Stepwise changes to a nanobody against a putative DnaT-like protein

The target is a putative DnaT-like domain-containing protein from Pseudomonadota.

Target sequence: MSLDVETGTGSATAESYASVADADTRLSALGLTNWATLSTAEKEEALRRATVHMIRAYRNRWRGTRINSTQALDWPRYEVCVDGYPVDSDIVPADIRNACIDLALKAAAGDLAPDIERAVIREKVGPIETEYSAHAHQATQYRAIDMMLAPYLKGSSAMMRLVRA

Starting nanobody, numbered sequentially along the chain: QVQLQESGGGLVQAGGSLRLSCAVSGSILKIFFTDWYRQAPGKQRELVASLYLNWPSEYADSVKGRFTITRDNAKNTVYLQMNSLKPEDTAVYYCHANIDTDSSGGESYDYWGQGTQVTVSS

Predicted structure:
Amino acid sequence: MSLDVETGTGSATAESYASVADADTRLSALGLTNWATLSTAEKEEALRRATVHMIRAYRNRWRGTRINSTQALDWPRYEVCVDGYPVDSDIVPADIRNACIDLALKAAAGDLAPDIERAVIREKVGPIETEYSAHAHQATQYRAIDMMLAPYLKGSSAMMRLVRA
Amino acid sequence: QVQLQESGGGLVQAGGSLRLSCAVSGSILKIFFTDWYRQAPGKQRELVASLYLNWPSEYADSVKGRFTITRDNAKNTVYLQMNSLKPEDTAVYYCHANIDTDSSGGESYDYWGQGTQVTVSS
């Protein structure tokens, strides 16, 4: 019935990175008023779909490791550093919560397309080697979210990612 | 080793039904995604139906109301019931699962079946 939100405990039953209240606050502050017209049940469904979308898109691409083997979602995680600072292993980072919220709005509008596949493709450019998944169609449709999440993904620190059009 | 094996494909008349099965075998700690994809000639592989854990299933718009994904946890088998089939449903159907086989790192990996052909004649 009610949405089970991951709060940093590594829950085996959590269904969302963000609460309905968090989504209401962020989307209202951004002036995205269509969210407010949804029922609580519709908001919860949108957040579940956004969370599954993120797991499908980013599983095995996050830095660090899940804090336990029974954890339903990809966050919280051990051994993640962003901009040289450790990310606590008992939180869901704000960027992950906010990405989930932004995707939930897309899901509610019917705009959230499922991933086609998650194959990893290695691309080499001269003597510099860059490893990146080119089959994740999510990256081309959701640039702002990808930029928000990039610091948390493998291979994003000092290396420049080459994009092929 | 984990293996996924599809069955139940074949030739069927438009308006007919098929049930695809995907048996998951091997050392399995936890299955996260259980999905069906399809790929028609000359097209990209597309997600058709998905289950994540015990959450409500999700479907591509083109199959909503006609296809149903289910899972039998006792048999580690995933099914795709396909009703009211159309020629545009003709494709190779692939079972996909994201599976944790090892408790040590909290990592799970993608596994794919070999595919089963579904052909819908008009």
């Amino acid at each position: 019935m009610s949405l089970d939100v991951e709060t940093g405990t590594g829950s085996a039953t959590a269904e969302s990175y963000a609460s309905v209240a968090d989504a209401d606050t962020r989307l209202s502050a951004l002036g995205l008023t269509n969210w407010a017209t949804l029922s609580t049940a519709e908001k919860e469904e949108a957040l579940r779909r956004a969370t599954v979308h993120m797991i499908r898109a980013y599983r095995n691409r996050w830095r660090g490791t899940r804090i336990n083997s029974t954890q339903a979602l990809d966050w919280p995680r051990y051994e993640v550093c962003v901009d040289g600072y450790p990310v606590d292993s008992d939180i869901v980072p704000a960027d992950i919560r906010n990405a989930c919220i932004d995707l939930a709005l897309k899901a509610a509008a019917g705009d959230l397309a499922p991933d086609i596949e998650r194959a990893v493709i290695r691309e080499k450019v001269g003597p510099i080697e860059t490893e990146y998944s080119a089959h994740a169609h999510q990256a081309t449709q959701y640039r702002a979210i990808d930029m928000m999440l990039a610091p948390y993904l493998k291979g994003s620190s000092a290396m420049m990612r080459l994009v092929r059009a | 080793q984990v293996q996924l094996q599809e069955s139940g494909g074949g030739l069927v008349q438009a308006g007919g039904s098929l049930r695809l099965s995907c048996a998951v075998s091997g050392s399995i700690l936890k299955i996260f995604f259980t999905d069906w994809y399809r790929q028609a000639p000359g097209k990209q592989r597309e997600l058709v139906a998905s289950l994540y854990l015990n959450w409500p299933s999700e479907y591509a718009d083109s199959v909503k109301g006609r296809f149903t994904i289910t899972r039998d946890n006792a048999k580690n088998t995933v099914y795709l019931q396909m009703n009211s089939l159309k020629p545009e449903d003709t494709a190779v159907y692939y079972c996909h699962a994201n599976i944790d086989t090892d408790s040590s790192g909290g990592e799970s990996y993608d596994y794919w079946g070999q595919g089963t052909q579904v052909t819908v004649s008009s």

All structures and binding outcomes here were computed, and none was measured in an experiment.

Step 1. S50R replaced a CDR2 serine that hydrogen-bonded to the target's R56. Predicted binding shrank sharply. The variant could not be placed reliably on the target, probably because a long, positive side chain clashed with R56 in both size and charge.

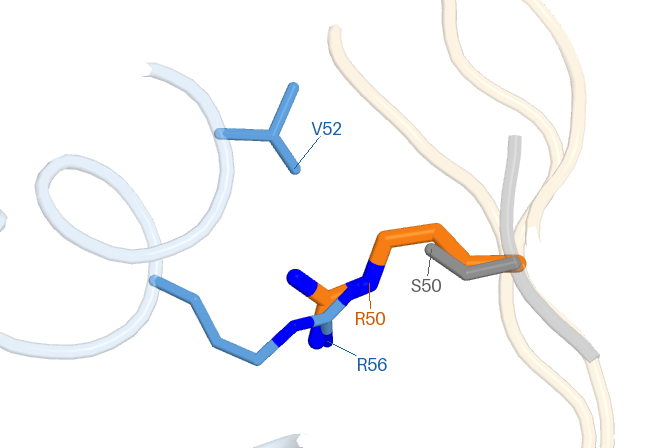
S50R, overlaid on the earlier pose near target V52 and R56, with the old side chain gray, the new one orange and target residues blue. These views use one predicted model apiece and draw its polar contacts as dashes; the text counts only contacts that most of the models share.

Step 2. Y109D changed a CDR3 tyrosine that only grazed the target's N60. Predicted affinity was similar to that of the starting design, which was kept. The aspartate found no lasting partner, although the binder's E107 gained a salt bridge to target R77. The ring apparently contributed little.

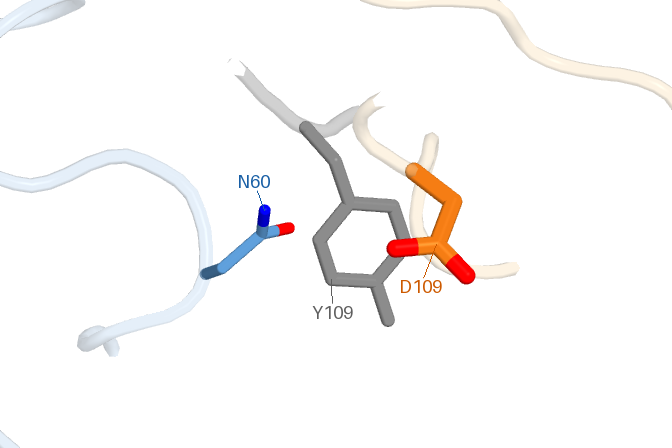
Y109D near target N60.

Step 3. F32L altered a CDR1 phenylalanine lying against target R59 and R66. The modelled interaction lost much of its strength. Leucine reached only R59, the binder shifted, and its N98 lost a hydrogen bond to that arginine. A flat ring probably supported the arginine better than a branched chain could.

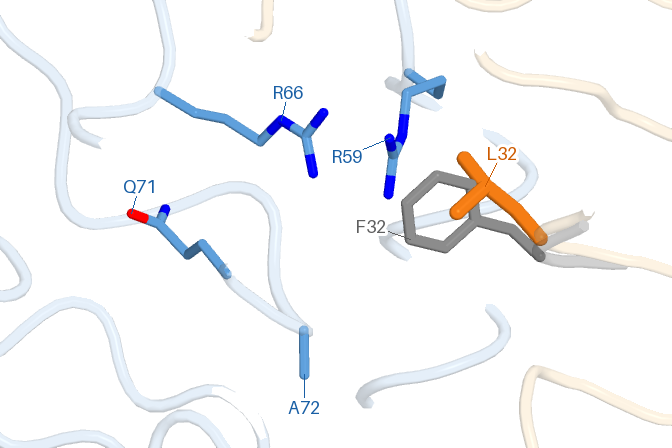
F32L with target R59, R66, Q71 and A72.

Step 4. G106D and S108T came together in CDR3, where the glycine's backbone had hydrogen-bonded to target R66 and the serine's to N60. Predicted binding rose, making this the best design so far. Both bonds survived. D106 also rested against target T65 and R66, hydrogen-bonded to the R66 backbone, and formed salt bridges with R66 and R77, while T108 leaned on R59. Farther off, the binder's W55 met target T51 and its E58 paired with R49. An acid suited those arginines, but neither change was tested alone.

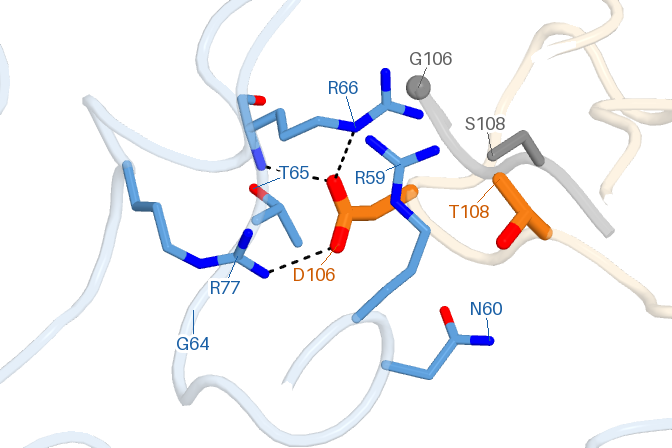
G106D and S108T with target R59, N60, G64, T65, R66 and R77.

Step 5. T108E replaced the new threonine, which touched target R59 and held N60 through its backbone. This greatly weakened predicted binding, and threonine stayed. Glutamate kept the R59 contact and gained a salt bridge to R66, but the N60 bond went, as did the binder's E58 bridge to target R49. Reaching for R66 may have pulled the loop out of place.

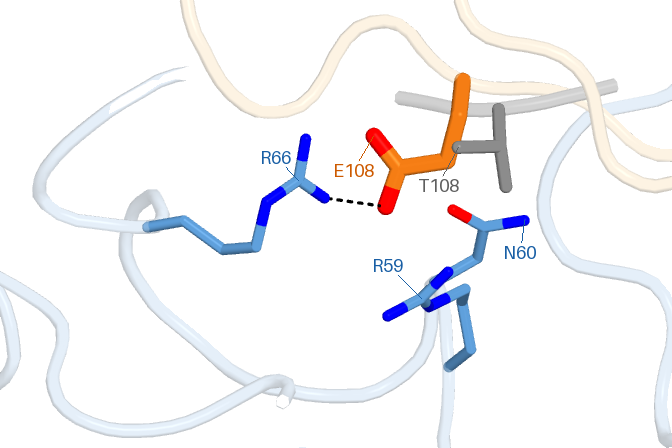
T108E with target R59, N60 and R66.

Step 6. D100Q removed the charge from a CDR3 aspartate that formed a salt bridge with target R66. Predicted binding grew stronger, and the change was carried forward. Glutamine hydrogen-bonded to R66, the pose adjusted, and the binder's E107 paired with target K154. With D106 already engaging R66, a neutral partner may have avoided crowding two acids around one arginine.

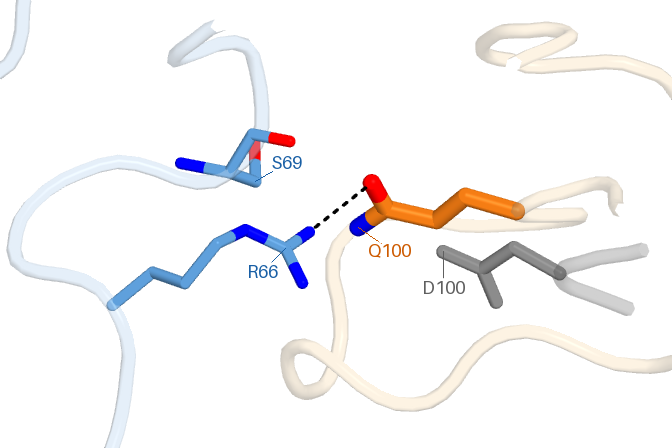
D100Q near target R66 and S69.

Step 7. Y52E and E107G were made together. The CDR2 tyrosine had rested on target I55 and hydrogen-bonded to R59 and the A72 backbone, while the CDR3 glutamate had paired with K154. Predicted affinity was far lower than for the best design so far. No dependable pose emerged. Losing the tyrosine's several contacts was a plausible cause, but this step could not separate the two changes.

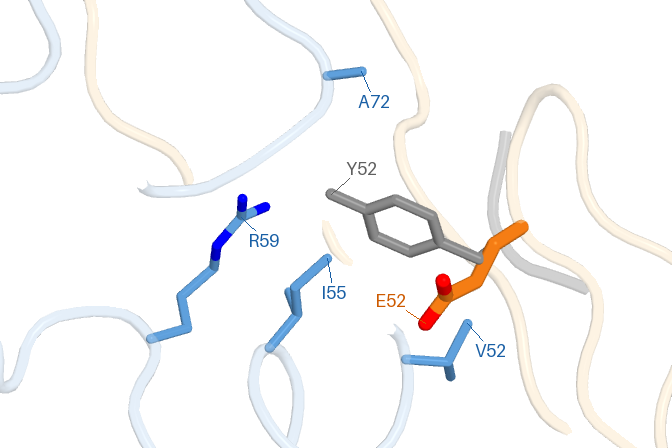
Y52E, overlaid on the earlier pose near target V52, I55, R59 and A72.

Step 8. D35Y replaced the CDR1 aspartate that formed a salt bridge with target R56. The modelled interaction lost strength. Tyrosine lay against R56 and hydrogen-bonded to it, while the binder's framework Y37 lost its own bond to that residue. A neutral ring seemed a poor substitute for a compact countercharge.

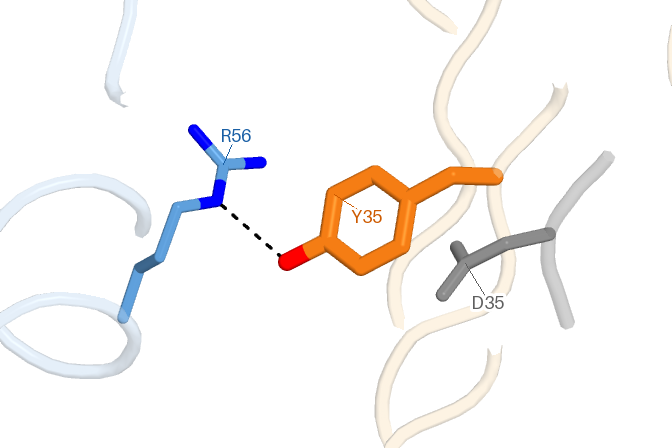
D35Y beside target R56.

Step 9. D35V and E58S removed two binder acids, paired respectively with target R56 and R49. Predicted binding dropped steeply. Valine hardly reached R56, and the CDR2 serine made no persistent contact. The binder moved, its S50 letting go of target R56 and its F33 of V52. Leaving both arginines without their acids was probably costly, though each change's share was unclear.

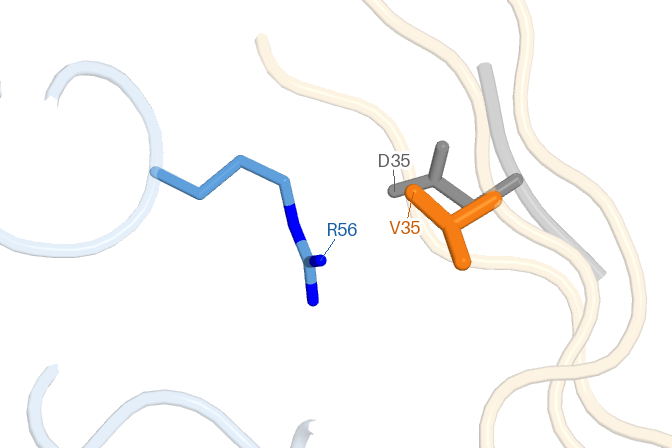
D35V beside target R56, with the old binder overlaid on the new pose.

Step 10. L29I changed a CDR1 leucine that had no regular contact with the target. This left predicted binding about where it was, and leucine was retained. Isoleucine also stayed off the target, so the swap probably had little to act on.

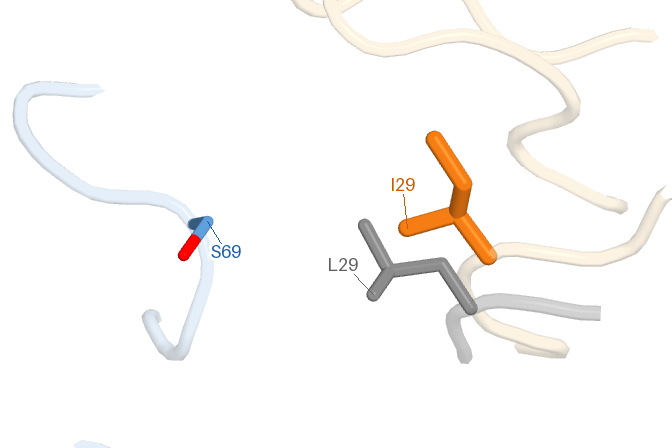
L29I near target S69.

Step 11. P56F replaced a CDR2 proline that had no settled contact with the target. Predicted binding grew, and this became the best design so far. The ring lay on R48, R49 and V52 of a target helix. As the pose shifted, the binder's Y37 lost its bond to target R56, and its W55 left T51 and L73. Covering the valine and the nonpolar stems of two arginines apparently outweighed those losses.

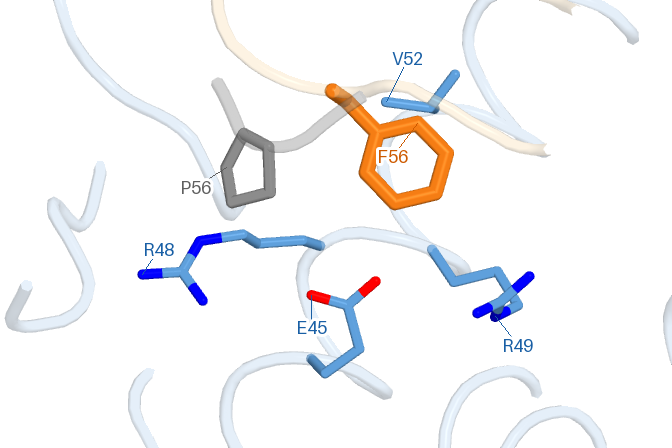
P56F with target E45, R48, R49 and V52.

Step 12. K30N and E107Y changed a CDR1 lysine that hydrogen-bonded to the backbone of target T70 and Q71, and the glutamate paired with K154. Predicted affinity was similar, and neither change was kept. In a shifted pose, N30 bonded to the target's S69 backbone and Y107 rested on N60. The new contacts may have made up for the old.

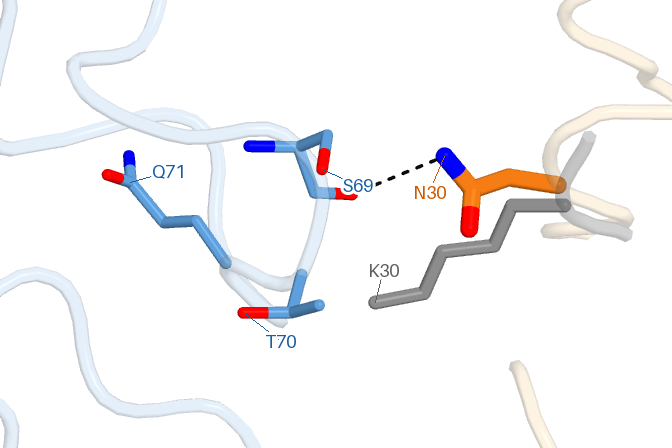
K30N with target S69, T70 and Q71.

Step 13. Y52W replaced the tyrosine that now lay on target V52 and I55 while bonding to R59 and the A72 backbone. The modelled interaction weakened. Tryptophan kept the nonpolar contacts but neither hydrogen bond. The binder's N98 also lost target R59, and its W55 lost V52. Aromatic bulk without the hydroxyl seemed insufficient.

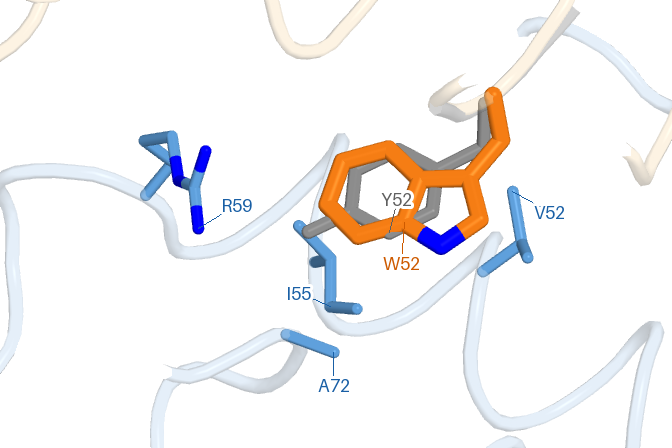
Y52W with target V52, I55, R59 and A72.

Step 14. K30N was tried alone, again replacing the lysine bonded to the target's T70 and Q71 backbone. Predicted binding stayed level, and lysine remained. The pose moved and asparagine again found the S69 backbone, suggesting that this target loop accepted either polar partner.

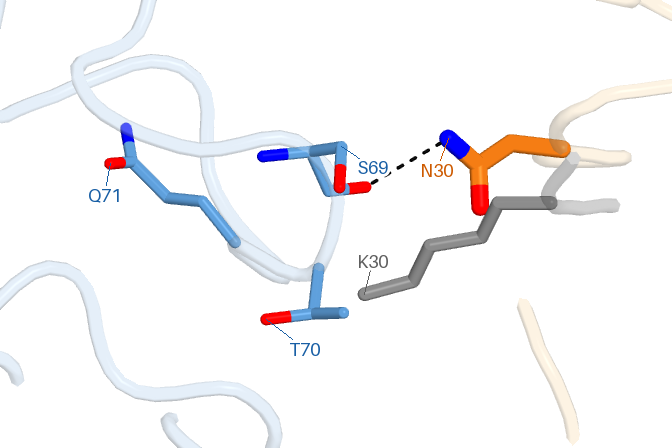
K30N alone, with target S69, T70 and Q71.

Step 15. Y52N put a small amide in place of the tyrosine spanning target V52, I55, R59 and A72. This weakened predicted binding. Asparagine touched V52 and bonded to R56 instead. The binder shifted, its F32 gaining target R66 while its K30 lost the T70 bond and its F33 left V52 and I55. Like tryptophan, asparagine missed the bonds to R59 and A72, which probably needed tyrosine's hydroxyl and reach.

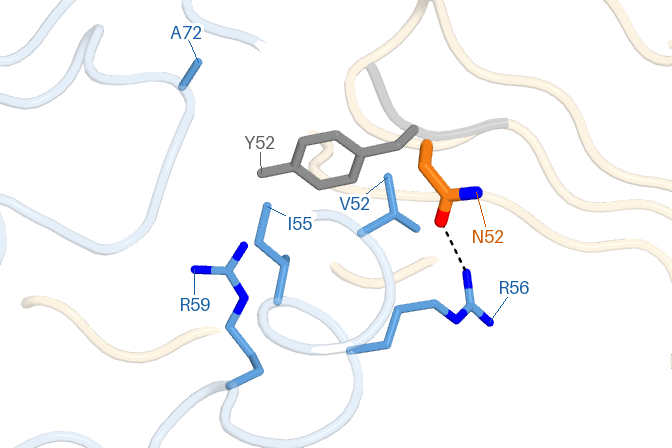
Y52N with target V52, I55, R56, R59 and A72.

Step 16. L53S shortened a CDR2 leucine resting on target A72. Predicted binding shrank. Serine made no sustained contact, presumably being too small and polar to cover the alanine.

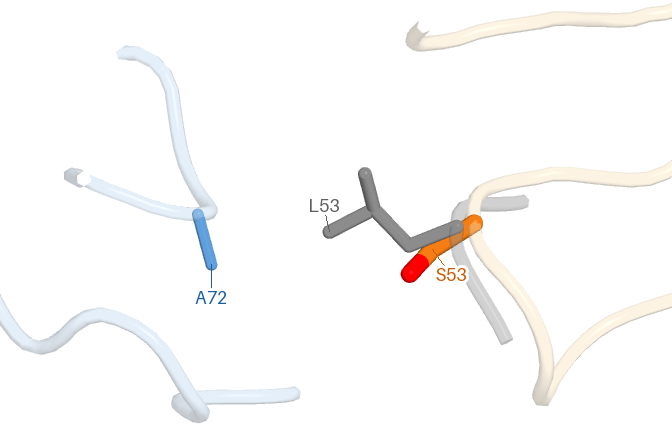
L53S near target A72.

Step 17. F33I changed a CDR1 phenylalanine lying across target V52, I55 and R56. Predicted affinity was similar to that of the best design so far, so phenylalanine stayed. Isoleucine touched only R56, but the pose shifted and the binder's F32 reached target R66, perhaps in compensation.

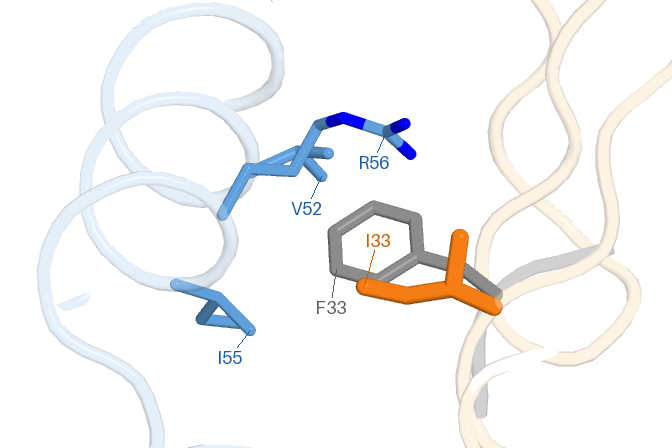
F33I with target V52, I55 and R56.

Step 18. L53F enlarged the leucine that sat on target A72. The modelled interaction lost strength. The ring went to target I55 and L73 instead, and the binder moved. Its Y52 left I55 and traded R59 for R56, while its F33 lost target V52 and its F32 gained R66. Like serine, phenylalanine gave up A72, suggesting that leucine's size suited this spot.

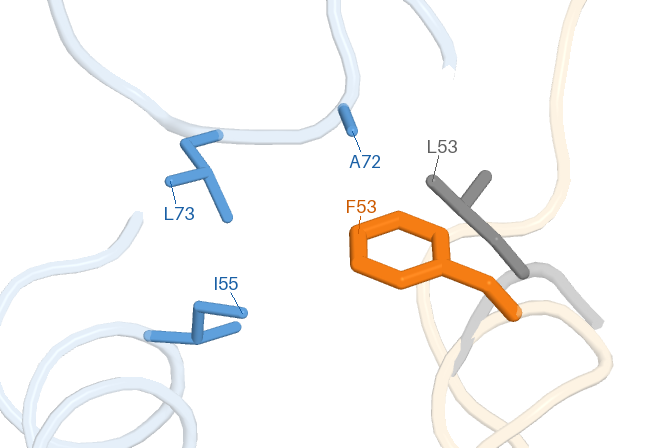
L53F with target I55, A72 and L73.

The best design overall came from step 11 and carried P56F, D100Q, G106D and S108T. It was predicted to bind far better than the starting nanobody, with a confidently modelled interface.

Final sequence: QVQLQESGGGLVQAGGSLRLSCAVSGSILKIFFTDWYRQAPGKQRELVASLYLNWFSEYADSVKGRFTITRDNAKNTVYLQMNSLKPEDTAVYYCHANIQTDSSGDETYDYWGQGTQVTVSS

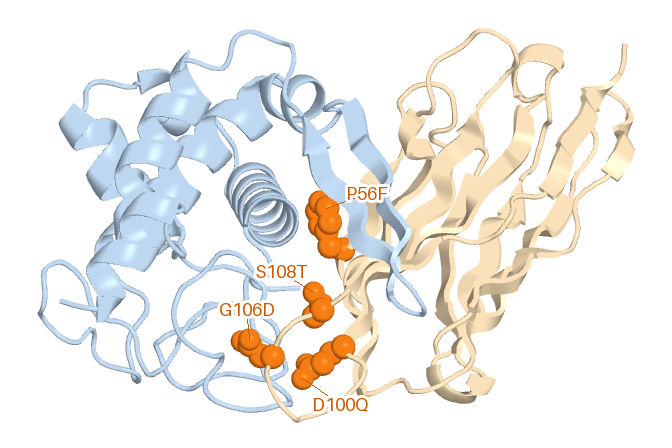
The final complex, with the target pale blue, the binder pale orange and the side chains that differ from the start as orange spheres.

On the target's arginine-rich helix, the predictions favored aromatic binder residues alongside well-placed acids: F56 over R48, R49 and V52, with W55 beside it; F32 against R59; and D35 paired with R56, supported by a small, polar S50. The binder's E58 paired with R49, but was never changed alone. Binder position 52 favored tyrosine, which combined nonpolar contact with hydrogen bonds, and position 53 a medium-sized hydrophobic residue for target A72. In CDR3, the favored arrangement was acidic D106 at target R66 and R77, neutral Q100 at R66, and compact T108 with its backbone bonded to N60.

Binder positions 29, 30, 33 and 109 tolerated the changes tried, as did 107 when tyrosine came with K30N. The predictions argued against a positive side chain facing target R56, against losing the ring at binder position 32, and against changing the size of L53. They also argued against adding acids indiscriminately: position 108 gained a salt bridge and fared much worse, while position 100 gave one up and improved.